# Designing a minibinder against an iridovirus NUDIX family protein

The target is a NUDIX family protein from Iridoviridae.

Target sequence: MALCKCCTFYTWNYIKSNEWVGFSEERRMKAGGIILHNGKILIVQTREKKWGFPKGGIETSENVIKCAEREVLEETSLSLSFEDSNKIRISDVTFYVKYLNEDPPDLNLGMIKNPGNDCTGIGWIRLGCLKKMVEKSNSHSDPVLNRSIRMFMKKYAYFF

Starting minibinder sequence: MDFVDKIAGMTIEELQELLKTTTDEKEKMMIEFAIFVKQASGGKSNPEKVRDAVNKIVKDMQQ

Predicted starting complex, target first:
Amino acid sequence: MALCKCCTFYTWNYIKSNEWVGFSEERRMKAGGIILHNGKILIVQTREKKWGFPKGGIETSENVIKCAEREVLEETSLSLSFEDSNKIRISDVTFYVKYLNEDPPDLNLGMIKNPGNDCTGIGWIRLGCLKKMVEKSNSHSDPVLNRSIRMFMKKYAYFF
Amino acid sequence: MDFVDKIAGMTIEELQELLKTTTDEKEKMMIEFAIFVKQASGGKSNPEKVRDAVNKIVKDMQQ
């Protein structure tokens, strides 16, 4: 589904993994990245459904920063360091906020399209387009945007 | 005039030049966010709105 006409998004079908996946009922804390560049924010689609910031559950062997870096790498192909980045907590997710001063490399879709990777779409969205999507998403019973990006925009969209 | 007031009135180009010589991490974050706000608004933001935006995000973020 096209989010808007003026921004470029790539989408693909979910590729299921053959690996056994253990079942866990325990909710895990999550970490991710809010990546800013040239008036745009990088967003990803999860399992062909909702769009939001790249994020995922913290694994037993990693700290919150390493989780955010890993999830951003896996879902966007961008290798970023969050060691000196500021963070915000939204619900059960810690988001590191990173402004990219220089142009980032082109997104490597081949790197992202891996079996079992929940990411099924990616794009840089202009803030003005994201504001319109939030307004549209709030008027639907099945919003296009996930909760954390809607909460972020509710707090900050006025300033853009 | 404090730092936030100073950068709120600067152009994107001026801010980018200032960023090159800024070493304090908090000041760098403020400059970067000011640039982003100006970019996101298509250059239409006024200094007061930029100042409020920088102050809000700095207050909400943690190191």
């Amino acid at each position: 589904m096209a989010l808007c006409k003026c921004c470029t998004f790539y989408t693909w079908n979910y590729i299921k993994s053959n690996e056994w996946v253990g079942f866990s009922e325990e909710r895990r804390m999550k970490a991710g990245g809010i990546i800013l560049h040239n008036g745009k924010i990088l967003i990803v689609q999860t399992r062909e459904k909702k769009w939001g910031f790249p994020k995922g559950g913290i694994e037993t062997s990693e700290n919150v920063i390493k989780c955010a870096e890993r999830e951003v790498l896996e879902e966007t192909s961008l290798s970023l360091s969050f060691e000196d980045s500021n963070k915000i907590r939204i619900s059960d997710v810690t988001f590191y906020v990173k402004y990219l001063n220089e142009d980032p490399p082109d997104l490597n879709l081949g790197m992202i399209k891996n079996p079992g990777n929940d990411c099924t779409g990616i794009g840089w969205i202009r803030l003005g387009c994201l504001k319109k999507m939030v307004e549209k998403s709030n008027s639907h019973s099945d919003p296009v945007l996930n909760r954390s990006i809607r909460m972020f925009m509710k707090k900050y969209a006025y300033f853009f | 005039m404090d730092f936030v007031d100073k950068i709120a009135g600067m152009t994107i180009e001026e801010l980018q030049e200032l960023l090159k010589t800024t070493t304090d991490e908090k000041e760098k974050m403020m400059i970067e966010f000011a640039i982003f706000v100006k970019q996101a608004s298509g250059g239409k933001s006024n200094p007061e709105k930029v100042r409020d935006a920088v102050n809000k995000i700095v207050k909400d973020m943690q190191q």

Every structure and every effect on binding described here comes from computation, not experiment.

## Design 1: Met29Glu

With Met29Glu in place, the target is predicted to be engaged less well than by the starting binder. Met29, in the binder's third helix, lies against target Asn86. Glutamate keeps that contact and adds a hydrogen bond, which may not repay the cost of partly burying a charge. Binder Lys49 also stops packing against target Tyr158. The starting binder remains the parent sequence, the best so far and the basis for the next replacement.

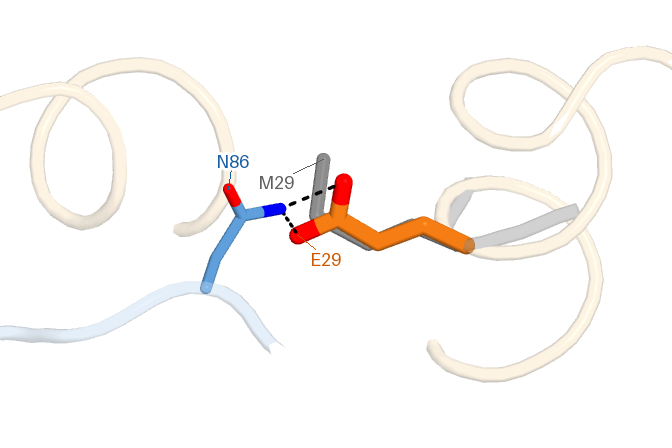
Met29Glu beside target Asn86, with the old side chain gray, the new one orange and target residues blue, as in all the close-ups. Only one of the repeated predictions is pictured each time, with dashes for its possible hydrogen bonds; a bond that most other predictions lack is treated as absent in the text.

## Design 2: Phe36Asn

The Phe36Asn variant's predicted engagement with the target falls sharply. Phe36, also in helix 3, rests among target Leu36, Gly39, Lys40, Tyr99, Leu127 and Phe160. With the smaller, polar asparagine, no reliable bound arrangement emerges, suggesting that this parent sequence depends on the ring's broad nonpolar contact. Phe36 stays.

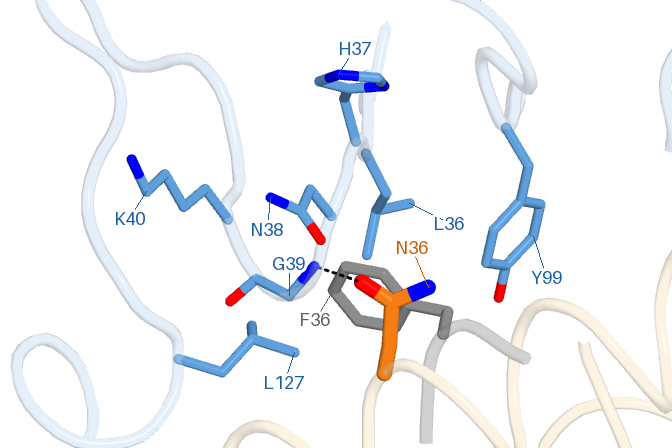
Phe36Asn with target Leu36, His37, Asn38, Gly39, Lys40, Tyr99 and Leu127.

## Design 3: Ala53Leu

Following Ala53Leu, the binder is expected to bind more tightly. From helix 4, alanine reaches only target Phe159, whereas leucine also reaches Tyr156 and Phe160. The larger hydrophobic side chain probably fills space among these aromatic rings. Binder Phe36 gives up target Phe160, while binder Phe33 gains target Val97. Leu53 enters the parent sequence.

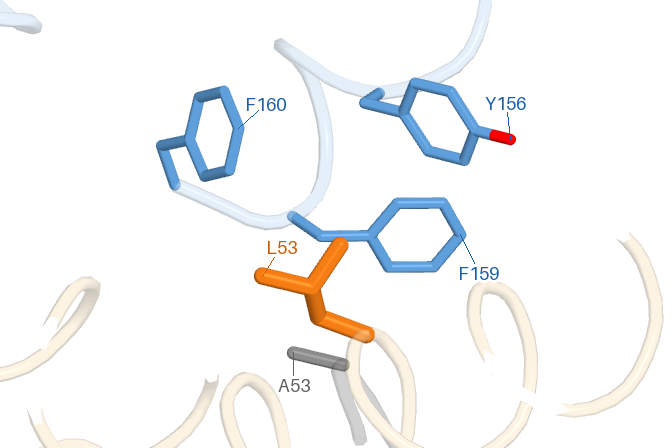
Ala53Leu with target Tyr156, Phe159 and Phe160.

## Design 4: Glu25Lys

The replacement Glu25Lys tightens the binder's predicted hold. Glu25, in helix 3, has no consistent partner in the parent sequence, though in the starting model it lies near the like charge of target Asp84. Lysine settles against that aspartate, so a more favorable charge pairing is a plausible explanation. Binder Gln63 loses its hydrogen bond to the Asp84 backbone. Lys25 is carried forward.

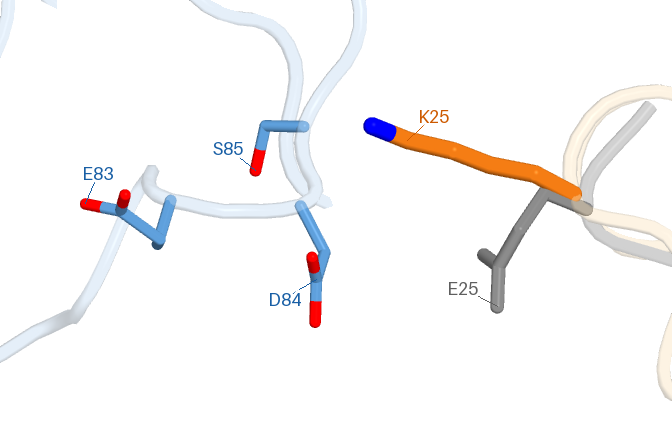
Glu25Lys with target Glu83, Asp84 and Ser85.

## Design 5: Phe36Asn

With Phe36Asn in the parent sequence that now carries Lys25 and Leu53, modelled engagement is about unchanged. Asparagine loses the ring's packing on target Lys40 and Ile41, but still touches Leu36, Gly39 and Tyr99, and it hydrogen-bonds to the target backbone at His37, Gly39 and Lys40. Perhaps the improved binder is anchored well enough elsewhere for these bonds to substitute for the ring. With no gain, Phe36 is retained.

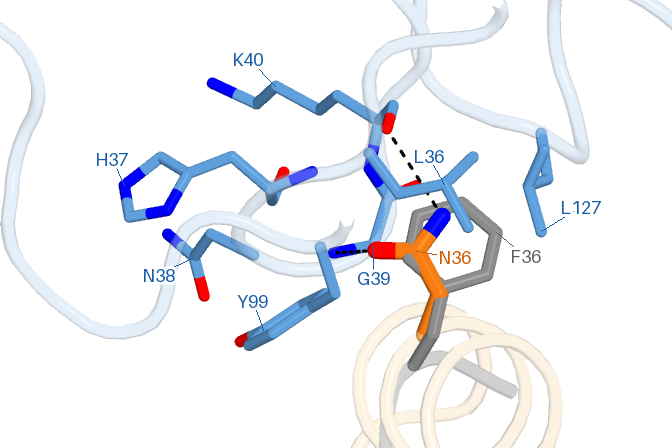
Phe36Asn with target Leu36, His37, Asn38, Gly39, Lys40, Tyr99 and Leu127.

## Design 6: Ile35Leu, Ser45Ile and Asp52Lys

The Ile35Leu, Ser45Ile and Asp52Lys variant's engagement likely remains steady. Leu35 in helix 3 meets target Tyr99 as isoleucine did, and Lys52 in helix 4 lies against target Phe159 as aspartate did. In the intervening loop, Ile45 only grazes target Phe159 and Phe160, where serine had no lasting contact. Largely unchanged partners fit the neutral result, though opposing effects could cancel. None is adopted.

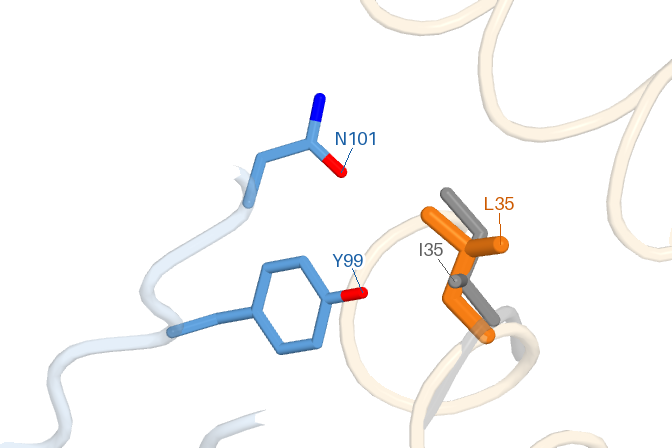
Ile35Leu with target Tyr99 and Asn101.

## Design 7: Met29Glu

Following Met29Glu in the current parent sequence, the binder is predicted to bind much less tightly. Glutamate again hydrogen-bonds to target Asn86, but this time methionine's packing there is lost. Binder Gln16 also loses a hydrogen bond to target Asn101, and binder Asp60 its packing on target Tyr156. The bond to Asn86 seems poor compensation on its own, and Met29 stays.

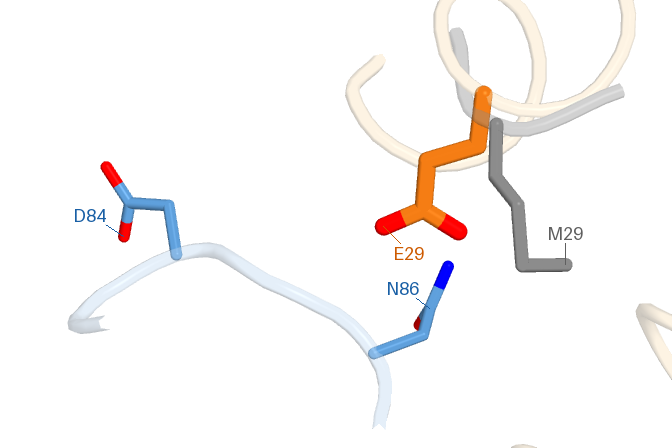
Met29Glu with target Asp84 and Asn86.

## Design 8: Lys56Glu, Ile57Met and Asp60Met

Together, Lys56Glu, Ile57Met and Asp60Met greatly loosen the predicted hold. All lie in helix 4. Glu56 keeps target Phe159 but loses Tyr156, while Met57 touches Tyr156 as isoleucine did. Met60 packs against target Ile88 and Tyr156, but cannot reproduce aspartate's salt bridge to Lys155 or hydrogen bond to Tyr156. Binder Gln62 also loses its backbone hydrogen bond with target Lys87. The missing polar links may matter, but the replacements cannot be judged separately, and all are discarded.

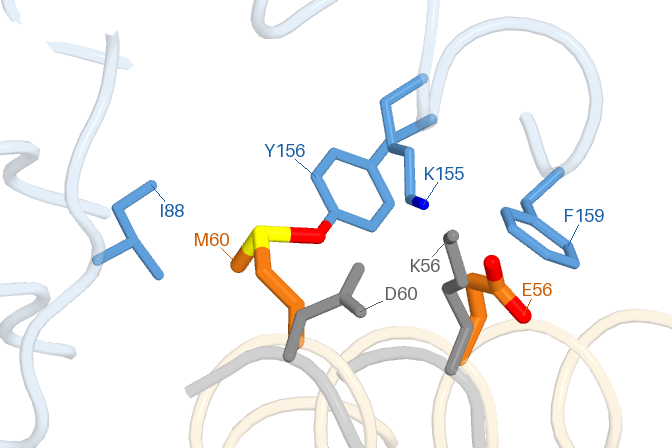
Asp60Met and Lys56Glu with target Ile88, Lys155, Tyr156 and Phe159.

## Design 9: Leu19Gln, Met29Glu and Ser45Ile

With Leu19Gln, Met29Glu and Ser45Ile in place, the target is predicted to be engaged better than by the parent sequence. Position 19, in helix 2, has no regular partner before or after. Glu29 now packs against and hydrogen-bonds to both target Asn86 and Tyr99, where methionine met only Asn86. Ile45 makes a nonpolar contact with target Phe160 that serine lacked. Binder Ala40 and Ser41 also pick up that ring, and binder Phe33 shifts from target Val97 to Tyr99, although Lys25 leaves target Asp84.

Glutamate may be better accommodated once it reaches Tyr99, but no single replacement can take the credit. All three are carried forward.

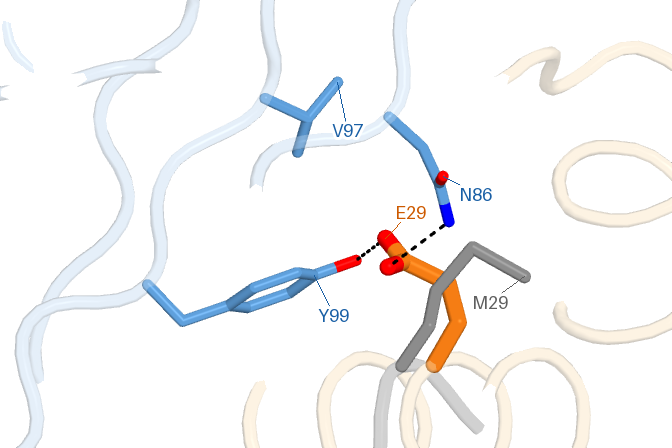
Met29Glu with target Asn86, Val97 and Tyr99.

## Design 10: Glu29Gly

The Glu29Gly variant's engagement likely fades substantially. Glycine scarcely reaches target Asn86, and the hydrogen bonds to Asn86 and Tyr99 disappear. Binder Ala40 and Ser41 also lose target Phe160. Glycine's flexibility may additionally destabilize helix 3. This argues for a side chain at position 29, without showing that glutamate beats methionine. Glu29 stays.

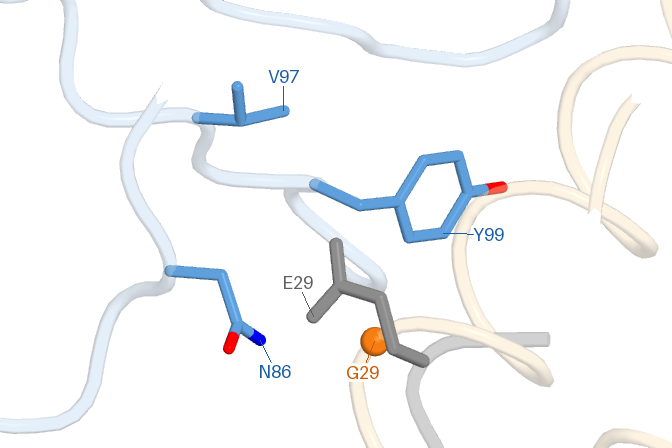
Glu29Gly with target Asn86, Val97 and Tyr99.

## Design 11: Glu32Leu, Phe33Leu and Asp60Val

Following Glu32Leu, Phe33Leu and Asp60Val, binding is expected to be far weaker. In the parent sequence, Glu32 in helix 3 rests on target Tyr99, Phe33 on target Leu36 and Tyr99, and Asp60 makes its polar links to target Lys155 and Tyr156. The variant yields no trustworthy complex. It removes an aromatic ring and both carboxylates at once, so the cause is unresolved, and it is set aside.

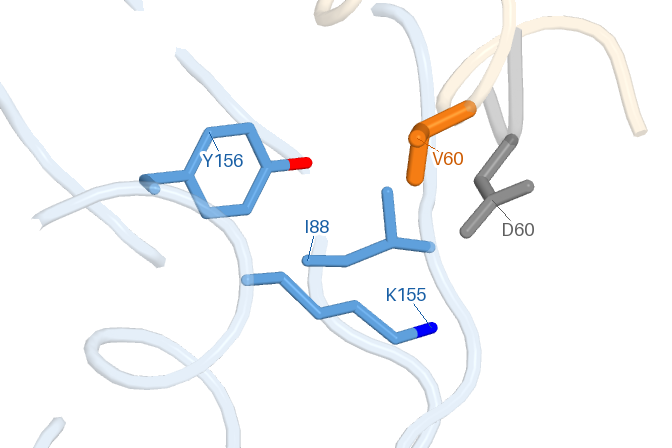
Asp60Val with target Ile88, Lys155 and Tyr156.

## Design 12: Leu53Asn

The replacement Leu53Asn leaves the predicted hold far looser. Leucine now sits against target Ala157, Phe159 and Phe160, and with asparagine the binder cannot be placed with any certainty. The side chains are broadly similar in shape, so the likely problem is a polar amide in hydrophobic surroundings. Leu53 is retained.

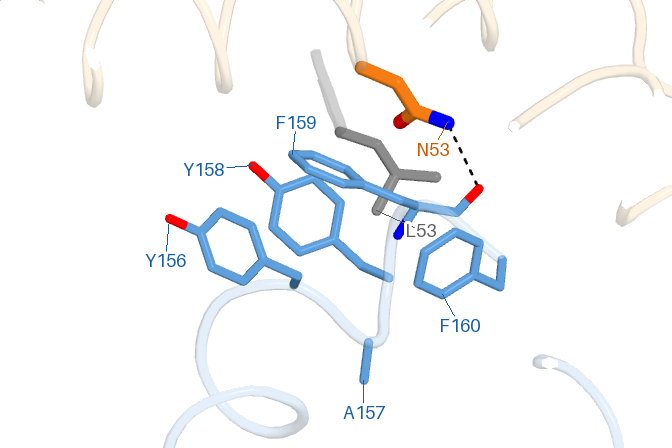
Leu53Asn with target Tyr156, Ala157, Tyr158, Phe159 and Phe160.

## Design 13: Leu53Met

With Leu53Met in place, the target is predicted to be engaged about as well as by the parent sequence. Methionine keeps leucine's contacts with target Ala157, Phe159 and Phe160, although binder Ile57 loses target Ile88. A flexible nonpolar side chain of similar volume apparently serves equally well. The parent sequence keeps leucine.

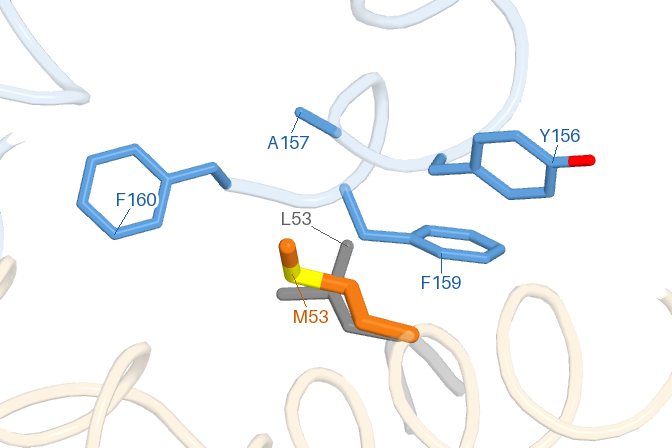
Leu53Met with target Tyr156, Ala157, Phe159 and Phe160.

## Design 14: Glu32Leu

The Glu32Leu variant's modelled engagement drops steeply. Leucine lies against target Tyr99 just as glutamate did, so its own contact does not explain the result. The neighbors do change: binder Glu29 and Phe33 lose Tyr99, while binder Phe36 and Gln39 gain it. Glu32 may help maintain a favorable arrangement around that ring, and it stays.

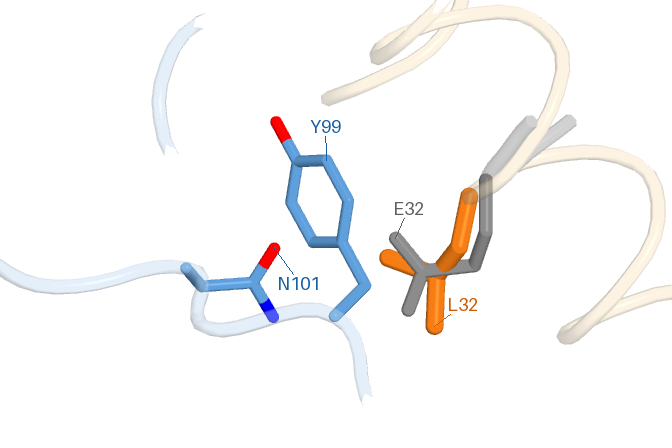
Glu32Leu with target Tyr99 and Asn101.

## Design 15: Glu13Ser, Glu32Lys and Lys56Phe

Following Glu13Ser, Glu32Lys and Lys56Phe, the binder is predicted to bind far less tightly. Glu13, in helix 2, has no persistent target contact, whereas Glu32 meets target Tyr99 and Lys56 lies along target Lys155 and Tyr156. No dependable binding mode is found for the variant. The charge reversal at 32 and the rigid ring at 56 are both plausible causes, but neither is isolated. None of the three is kept.

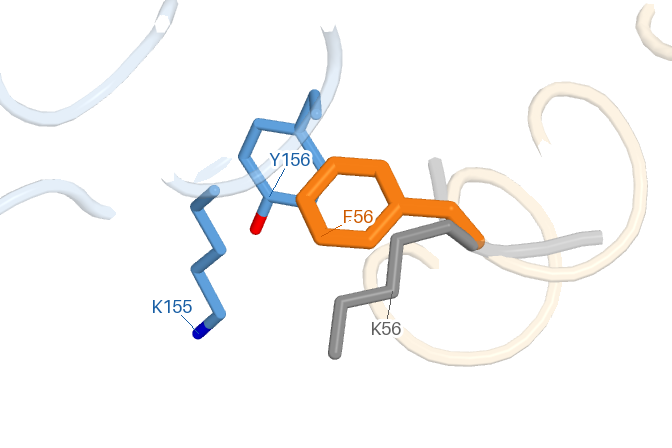
Lys56Phe with target Lys155 and Tyr156, the variant superimposed on the parent sequence's pose.

## Design 16: Gln39Glu

The replacement Gln39Glu loosens the computed hold. Gln39, in helix 3, packs against target Asn38 and hydrogen-bonds to the backbone of target Asn38 and Gly39. Glutamate preserves these interactions and adds packing and a hydrogen bond to target Tyr99, while binder Glu29 and Phe33 lose that tyrosine. A neutral amide may suit this backbone edge better than a charge that is costly to desolvate. Gln39 stays.

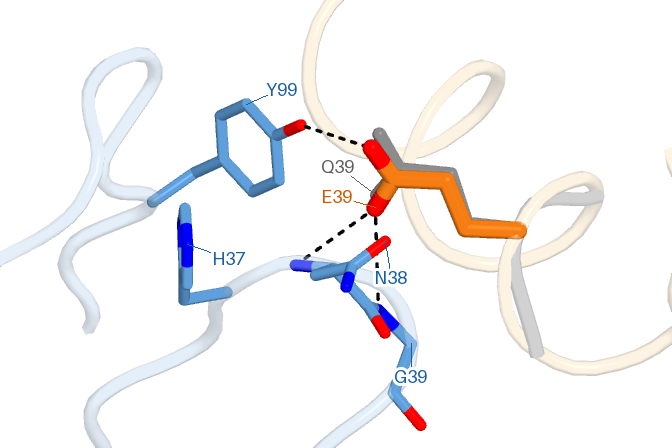
Gln39Glu with target His37, Asn38, Gly39 and Tyr99.

## Design 17: Leu53Phe

With Leu53Phe in place, the target is predicted to be engaged less well than by the parent sequence. Phenylalanine keeps target Phe159 and Phe160 but trades Ala157 for Tyr156. The ring may be too bulky or rigid for a space that suits leucine and methionine. Binder Glu29 and Phe33 again lose target Tyr99, a shift seen with such different replacements that it may simply mark a delicate arrangement. Leu53 remains.

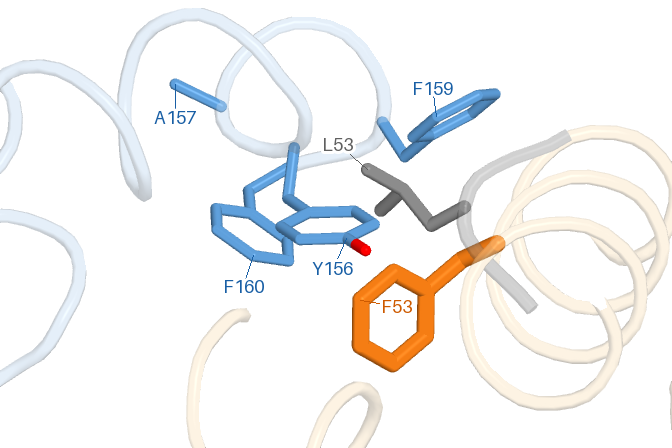
Leu53Phe with target Tyr156, Ala157, Phe159 and Phe160.

## Design 18: Glu32Arg, Ile57Asp and Gln62Lys

The Glu32Arg, Ile57Asp and Gln62Lys variant's engagement likely weakens greatly. In the parent sequence, Glu32 touches target Tyr99, Ile57 nestles among target Ile88, Phe152 and Tyr156, and Gln62 in the binder's tail pairs backbone to backbone with target Lys87. The variant gives no credible docked structure. Aspartate is chemically ill suited to the nonpolar site at 57, but the other replacements may contribute too. The parent sequence is unchanged.

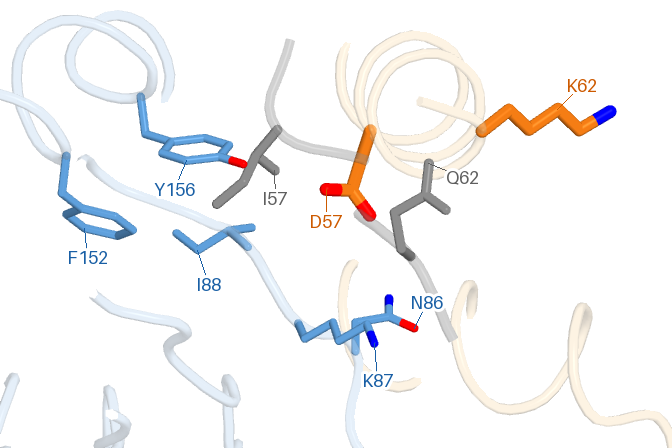
Ile57Asp and Gln62Lys with target Asn86, Lys87, Ile88, Phe152 and Tyr156.

## Design 19: Asp60Asn

Following Asp60Asn, the binder is expected to bind much less tightly. Aspartate forms a salt bridge with target Lys155, and both hydrogen-bonds to and packs against target Tyr156. Asparagine has nearly the same shape and can still hydrogen-bond, yet no well-defined complex results. This points to the negative charge itself, in keeping with the poor predictions for the combinations carrying methionine or valine here. Asp60 stays.

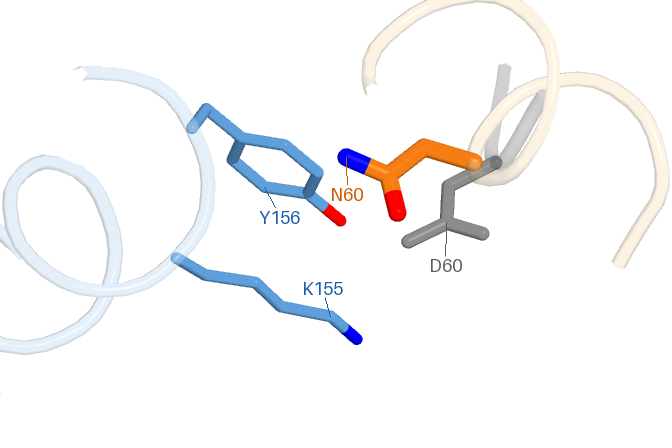
Asp60Asn with target Lys155 and Tyr156, the variant superimposed on the parent sequence's pose.

## The resulting binder

The best overall is design 9, which carries Leu19Gln, Glu25Lys, Met29Glu, Ser45Ile and Ala53Leu. It is predicted to bind far better than the starting binder, with a confidently modelled interface.

Final sequence: MDFVDKIAGMTIEELQELQKTTTDKKEKEMIEFAIFVKQASGGKINPEKVRDLVNKIVKDMQQ

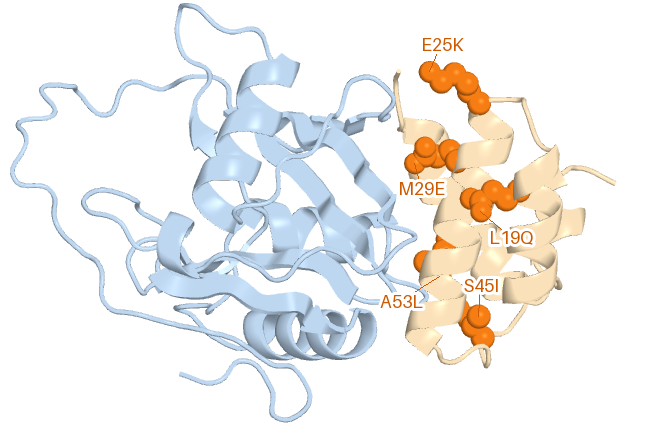
The whole final complex, with the target pale blue, the binder pale orange and side chains that differ from the start as orange spheres.

## What this target wants from a binder

The predictions favor nonpolar packing against the target's aromatic C-terminal end. Binder position 53 does best with leucine or methionine, while alanine appears too small, phenylalanine too bulky and asparagine too polar. Binder Val37, Ala40 and Ile45 help cover target Phe160, and Ile57 meets target Ile88, Phe152 and Tyr156, although their individual contributions are not isolated. Beside this patch, position 60 favors a negative charge, with aspartate pairing with target Lys155 and Tyr156.

Along binder helix 3, the predictions favor keeping Glu32 against target Tyr99 and a neutral Gln39 at the backbone of target Asn38 and Gly39. Phenylalanine is the safer choice at 36, since asparagine is tolerated in only one of the backgrounds tried. Lysine is preferred to glutamate at 25, though its contact with target Asp84 does not persist. Glutamate at 29 appears in an improved design only alongside Gln19 and Ile45, where it reaches both target Asn86 and Tyr99.

The replacements to avoid, on these predictions, are glycine at 29, leucine at 32, glutamate at 39, a polar amide or aromatic ring at 53, and loss of the charge at 60. An added hydrogen bond alone is no assurance of tighter predicted binding.